The target was an RsaL-like protein with a helix-turn-helix (HTH) domain, a fold commonly used to grip DNA.

Target sequence, possibly one domain of the full protein: MSPINHQISPDMDIKTEKDITPEVAKQLRVGSGLTQRAFWCSVGSNQASGHWFEVGKRKSIPRPIRTLIFLRYVANIDLDVSTIGGAMSMIRIGREISARLEAERAAAAATEAQRIADEAARKAKKFAA

Starting binder sequence: SVYEEMTDDELLDTFMDMQPELEDLVAQIQATGSEEDKQELKALLIEDMMVMELILQREKAKQ

Predicted structure:
């Protein structure tokens, strides 16, 4: 039995939207078990355009569509930009990410402030001795 | 893009500023149903996703 030979089992290293070629997009669709219509509509495209990408008639996927493919199918972020509920989900995710990154930036600033305070205290002890 | 030229701090500040703008636009759409505002929300969400992706890419590159 060789059912794996009928599936694209790519060794894909997808780090950014720039890595989403038509070939990579097709591999992501097949791996997800989705029809052309379901996959391409979920990322702001349509079945006809998706077909053209997959058969090589269109060589370049527009950046907004590549970004949605990356976020939805590589980063596993549930995005539905066609509804208010989908937009609210994206906004919630954005707030969570920005809050985490601001906390990390604030923590780094606090560490640097402590380093500066320690240096000043060291200098102050020099004068007291 | 213009975002790729930003420092990590500038990009984070930009992303943080985008979140309340998105929230305000959604509230405005819920109140008025404006089709123009729905189209602007779609454009702004695409920009938000581009900025988010770049932030996450830079975060991963630091690991």
């Amino acid at each position: 039995m060789s059912p794996i030979n009928h599936q694209i089992s790519p060794d894909m290293d997808i780090k950014t939207e720039k890595d989403i070629t038509p070939e990579v997009a097709k591999q992501l669709r097949v791996g997800s078990g989705l029809t052309q219509r379901a996959f391409w509509c979920s990322v702001g495209s349509n079945q006809a355009s998706g077909h053209w990408f997959e058969v090589g008639k269109r060589k370049s996927i527009p950046r907004p569509i590549r970004t949605l493919i990356f976020l939805r199918y590589v980063a596993n972020i549930d995005l539905d930009v066609s509804t208010i509920g989908g937009a609210m989900s994206m906004i919630r995710i954005g707030r969570e990410i920005s809050a985490r990154l601001e906390a990390e930036r604030a923590a780094a600033a606090a560490t640097e402030a402590q380093r500066i305070a320690d240096e000043a205290a060291r200098k102050a002890k020099k004068f007291a001795a | 893009s213009v975002y790729e030229e930003m420092t990590d701090d500038e990009l984070l500040d930009t992303f943080m500023d985008m979140q309340p703008e998105l929230e305000d636009l959604v509230a405005q759409i819920q109140a008025t149903g404006s089709e123009e505002d729905k189209q602007e929300l779609k454009a702004l969400l695409i920009e938000d996703m581009m900025v988010m992706e770049l932030i996450l890419q830079r975060e991963k590159a630091k690991q």

The site was mostly helical. It combined nonpolar target residues, including L68, L71, V81, A87, M90, I91 and I97, with charged ones such as R63, R95, E102 and R105. The binder was a 63-residue minibinder with two helices, and at the start it could not be placed on the target with confidence. All structures and binding outcomes described here were computed, and none was measured in an experiment.

## Trial 1: L45->R

With L45->R in the binder's second helix, computed binding went down. A nonpolar side chain had become a long, positively charged one, but neither version had a reliable placement, so no contact could explain the drop.

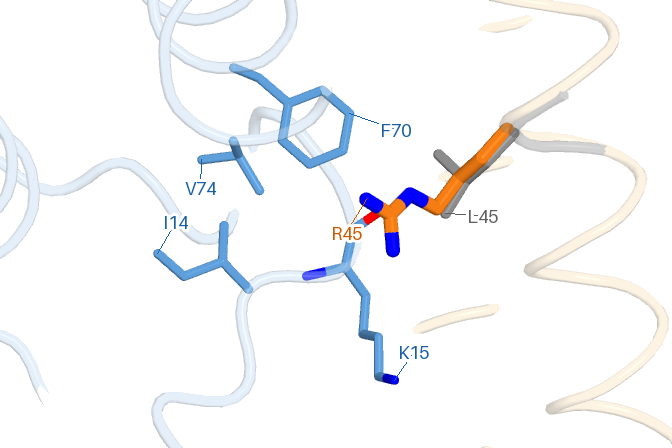
L45->R near target I14, K15, F70 and V74, with the old binder laid onto the new pose, the old side chain in gray, the new in orange and target residues in blue. The close-ups each come from a single predicted structure, whose polar contacts are dashed; the description keeps to bonds found in a majority of the models.

## Trial 2: M16->N, Q57->T, K60->E

Computed binding went down when M16->N in the binder's first helix was combined with Q57->T and K60->E in its second. These changes made one side chain polar, shortened another and reversed a charge. The pose remained uncertain, and their effects could not be separated.

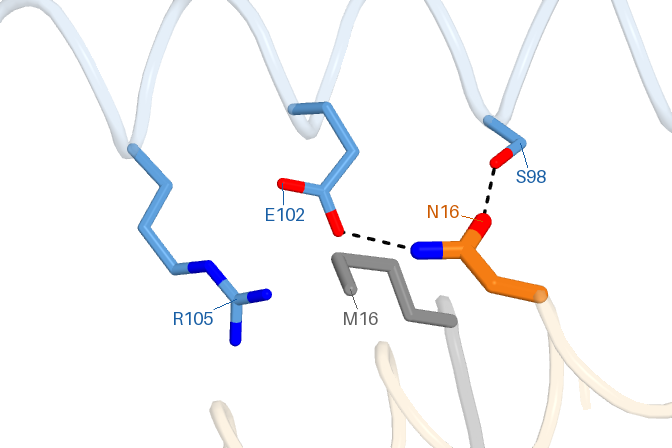
M16->N with target S98, E102 and R105.

## Trial 3: D9->N, T32->S, E59->Q

The changes D9->N, T32->S and E59->Q sent computed binding down. The binder gave up a negative charge on each helix and a methyl group on the first, with no trustworthy contacts to interpret. The starting design remained the running best.

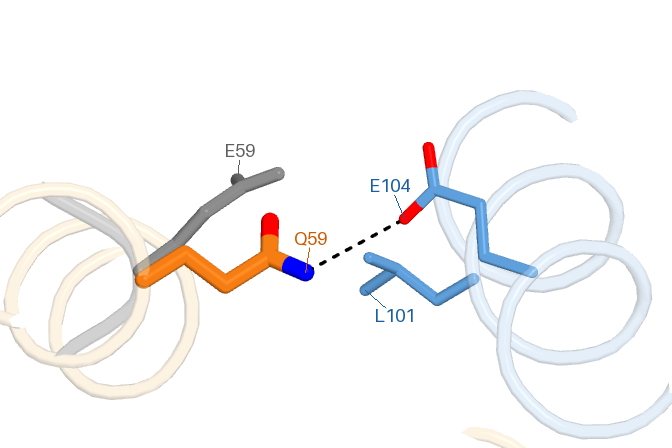
E59->Q near target L101 and E104, with the old binder laid onto the new pose.

## Trial 4: K42->Q

With K42->Q, computed binding went up sharply, and this variant became the running best. The binder now had a well-defined position, in which the neutral Q42 on its second helix only grazed target loop residues V81 and S82. Such light contact did not explain so large a gain.

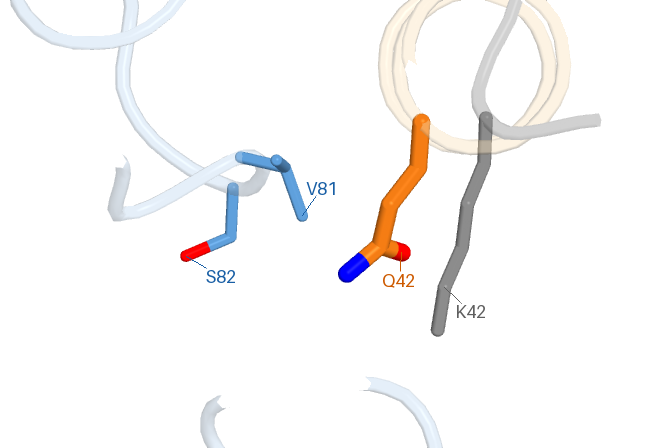
K42->Q with target V81 and S82.

## Trial 5: M16->K, L45->W, M49->V

Together, M16->K, L45->W and M49->V drove computed binding far down. In the running best, binder M16 lay against target E102, binder L45 against target V81, A87 and M90, and binder M49 among target L68, L71, L79, V81 and M90. The variant had no dependable pose. Tryptophan may have crowded this nonpolar patch, although that change was not tested alone.

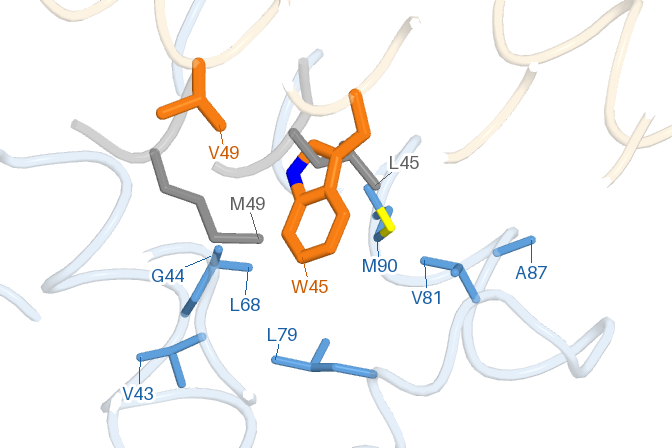
L45->W and M49->V with target residues including L68, L79, V81, A87 and M90.

## Trial 6: F15->M, M16->I, K60->L

After F15->M, M16->I and K60->L, computed binding went down steeply. Binder F15 had rested on target G94, I97 and S98, while binder M16 met target E102 and binder K60 brushed target K15. The new binder could not be placed reliably. Losing the aromatic ring was one plausible cause among several.

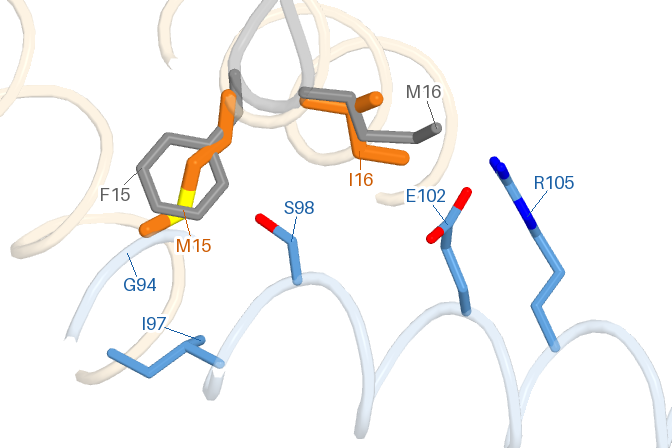
F15->M and M16->I with target G94, I97, S98, E102 and R105.

## Trial 7: Q42->G

The single change Q42->G took computed binding a long way down. The binder's glutamine had only skimmed target V81 and S82, yet with glycine the whole pose became uncertain. Removing lysine's charge was therefore not enough at this position. Glutamine may have suited it by being both neutral and comfortable in a helix, whereas glycine tends to loosen helices.

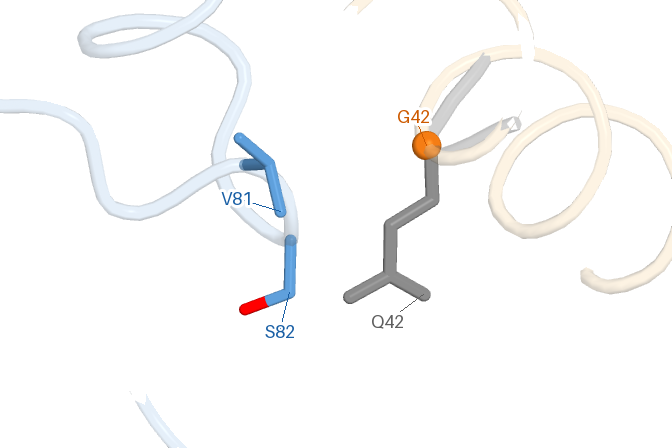
Q42->G near target V81 and S82, with the variant laid onto the earlier design's pose.

## Trial 8: M52->W

Making M52->W left computed binding about level, and the running best kept its methionine. Binder M52 had nestled against target M90, I93 and I97, whereas the tryptophan met target R63 and P64 in a different pose. The similar outcome thus gave no evidence that the larger ring fitted the original spot.

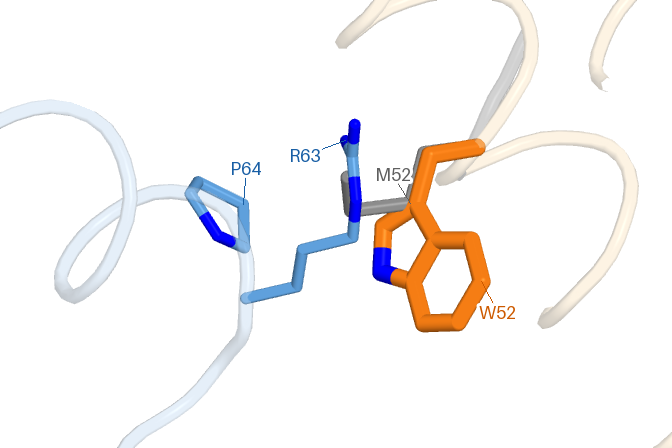
M52->W near target R63 and P64, with the old binder laid onto the new pose.

## Trial 9: L45->P

With L45->P, computed binding went down heavily. The binder's leucine had covered target V81, A87 and M90, and the proline variant found no convincing placement. Proline lacks the backbone hydrogen needed for helical hydrogen bonding, so it probably disturbed the second helix as well as removing nonpolar contact.

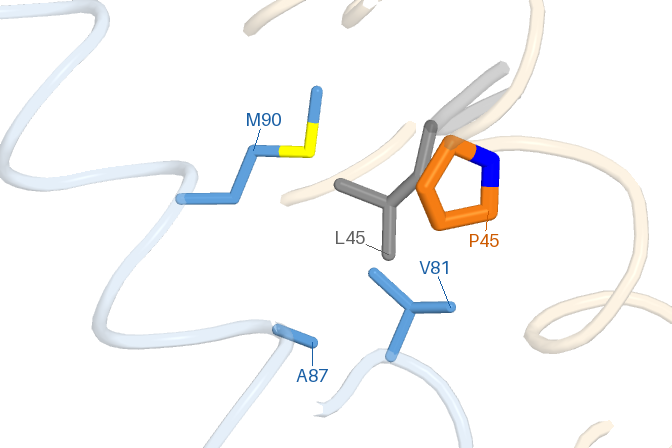
L45->P with target V81, A87 and M90.

## Trial 10: L54->A

The change L54->A brought computed binding far down. Binder L54 had made no consistent contact with the target, yet the pose became unreliable once it was shortened. The interface did not explain this; the leucine may instead have supported the binder's own fold.

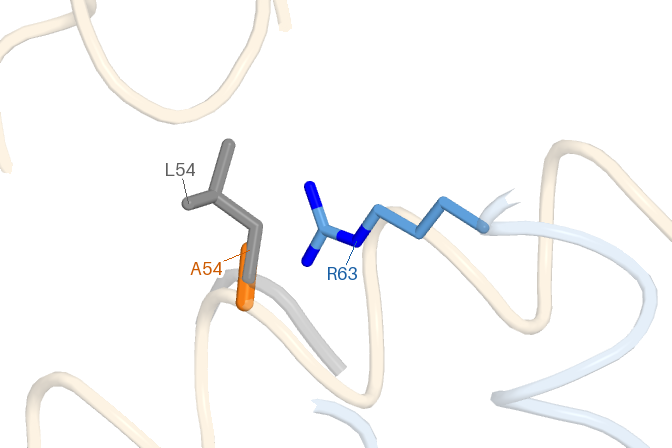
L54->A with target R63.

## Trial 11: F15->V

When F15->V was made alone, computed binding went down sharply. The binder's ring had lain across target G94, I97 and S98, and with valine no clear pose emerged. Glycine leaves a shallow opening on a helix surface, which a broad ring could plausibly cover better than a short, branched side chain.

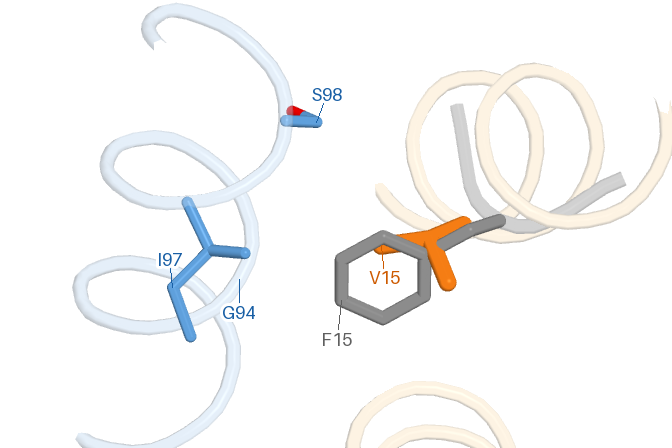
F15->V near target G94, I97 and S98, with the variant laid onto the earlier design's pose.

## Trial 12: M16->V, L41->I, M49->Y

Combining M16->V, L41->I and M49->Y pushed computed binding down by a wide margin. Beforehand, binder M16 touched target E102, binder L41 grazed target I84 and A87, and binder M49 sat in the nonpolar patch around target L68 and M90. Afterwards the placement was uncertain. Tyrosine may have been too bulky, or valine and isoleucine, which branch close to the backbone, may have weakened the helices.

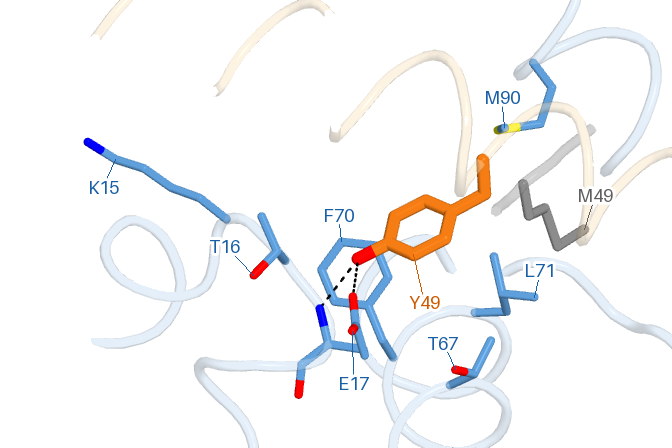
M49->Y with target residues including E17, T67, F70, L71 and M90.

## Trial 13: M16->Y, Q19->S, P20->Q

With M16->Y, Q19->S and P20->Q in the binder's first helix, computed binding went far down. The methionine had contacted target E102, the glutamine had leaned on target G94 and R95, and the proline had just reached that same arginine. The variant lacked a settled pose. Serine may have been too short to replace binder Q19, but the trial did not isolate it.

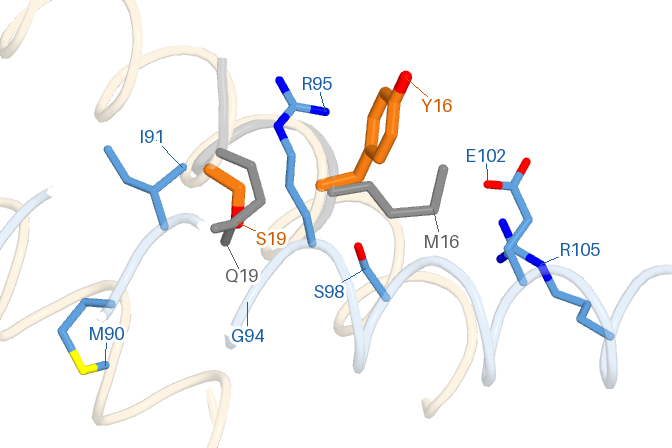
Q19->S and M16->Y near target G94, R95, S98 and E102, with the variant laid onto the earlier design's pose.

## Trial 14: L12->E, M16->Y, P20->A

Under L12->E, M16->Y and P20->A, computed binding went down. Binder L12 had contacted target S98, L101 and R105; glutamate kept the target L101 contact and formed a salt bridge, a pairing of opposite charges, with target R105. Binder Y16 spread beyond target E102 to S98 and L101, while binder A20 lost proline's faint touch on target R95.

Elsewhere, binder V26 and I55 gained contacts with target I91 and L101, respectively, but binder F15, Q19 and Q30 lost theirs with target S98, R95 and I84. The losses may have outweighed the gains. The running best still carried only K42->Q.

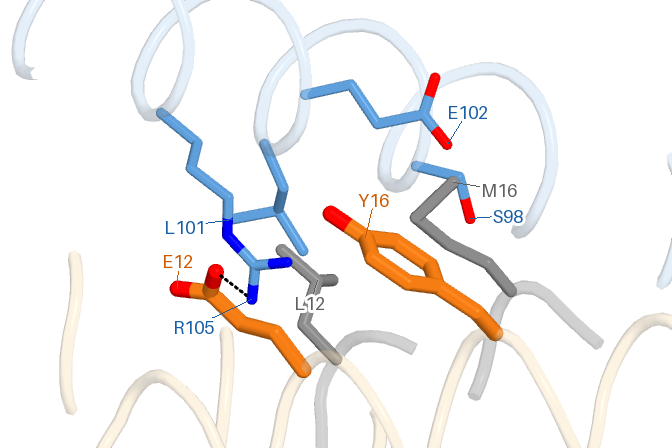
L12->E and M16->Y with target S98, L101, E102 and R105.

## Trial 15: P20->D, L44->K, D48->Y

Together, P20->D, L44->K and D48->Y sent computed binding up, and all three entered the running best. Where proline had hardly reached target R95, binder D20 formed a salt bridge with it. Binder D48 had only brushed target M90, whereas tyrosine lay against target M90 and I91 and hydrogen-bonded to the latter's backbone. Binder position 44 made no lasting contact before or after.

Binder Q19 also exchanged packing on target G94 for hydrogen bonds to that residue's backbone and to target R95. Binder M16 gained target S98, and binder L12 lost target R105. An aromatic ring probably suited the nonpolar surface better than an acid, and removing proline may have steadied the first helix, but no change could be credited alone.

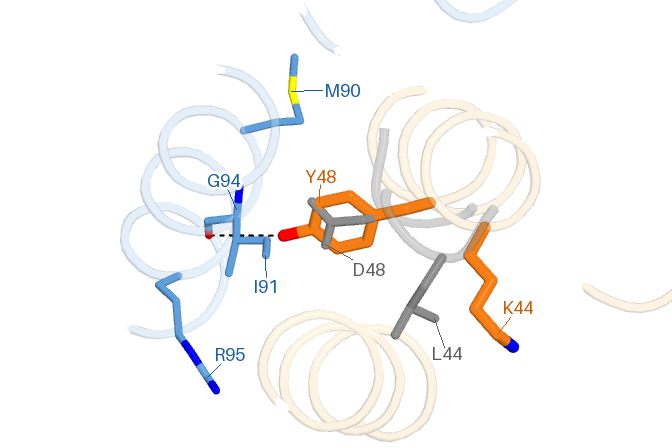
D48->Y and L44->K with target M90, I91, G94 and R95.

## Trial 16: I46->W, M49->V, E53->V

After I46->W, M49->V and E53->V, computed binding stayed roughly where it was, and none was kept. Binder I46 had lacked a regular partner, but tryptophan reached target L68. Binder M49, by now resting on target L68 and M90, became a valine that only skimmed target L71, V81 and M90. Binder position 53 traded a hydrogen bond to target T67 for packing against target T67 and L71.

Binder Y48 also gained a hydrogen bond to the target M90 backbone, and binder Q57 met target E17. Gains and losses may have cancelled.

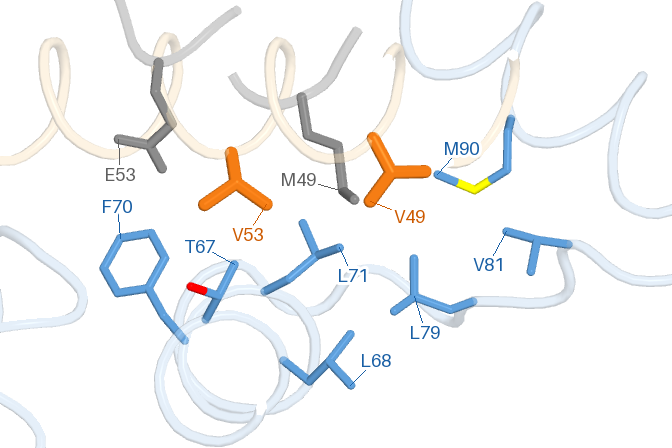
M49->V and E53->V with target residues including T67, L68, L71, V81 and M90.

## Trial 17: M49->A

With M49->A, computed binding went up, giving a new running best. Alanine kept the contact with target L68 and gave up the one with target M90. Binder Y48 shifted its hydrogen bond from the backbone of target I91 to that of M90, binder M52 exchanged target I93 for I77, and binder E53 gained target L71. Binder Q30 lost target I84. The small, helix-friendly side chain may have let its neighbours settle more favorably against the target.

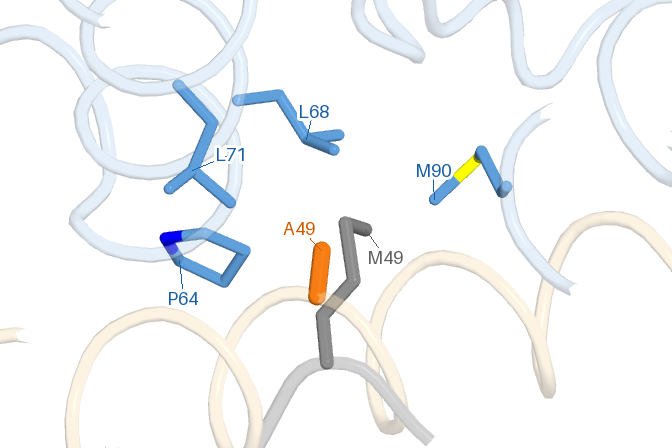
M49->A with target P64, L68, L71 and M90.

## The overall best design

The design from trial 17 was the overall best, with computed binding far above that of the start. It carried P20->D, K42->Q, L44->K, D48->Y and M49->A, and its interface was predicted with confidence.

Final binder sequence: SVYEEMTDDELLDTFMDMQDELEDLVAQIQATGSEEDKQELQAKLIEYAMVMELILQREKAKQ

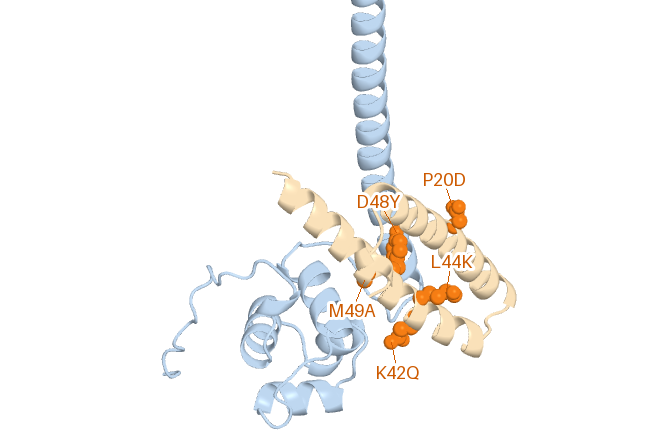
The whole final complex, with the target in pale blue, the binder in pale orange and side chains that differ from the start as orange spheres.

## What this target wanted from a binder

The predictions favored a nonpolar centre built from both binder helices. It included an aromatic F15 over target G94 and I97, a leucine at binder position 45 against target V81, A87 and M90, and binder Y48 offering both a ring and a hydrogen bond at target M90. Binder M52 reached target I77 and I97. Small alanine was preferred to methionine at binder position 49, and glutamine to lysine or glycine at position 42.

Around that centre, the favored design met the target's arginines with acidic and polar side chains. Binder D20 and E23 paired with target R95, supported by hydrogen bonding from binder Q19. Binder D9 and D13 paired with target R105, binder E4 with target R63, and binder E59 with target R100, although it also lay near the like charge of target E104. None of these pairings was tested alone.

The predictions argued against arginine or proline at binder position 45, valine at 15 and glycine at 42. They also favored keeping binder L54, whose replacement by alanine was costly even though it had no persistent contact with the target.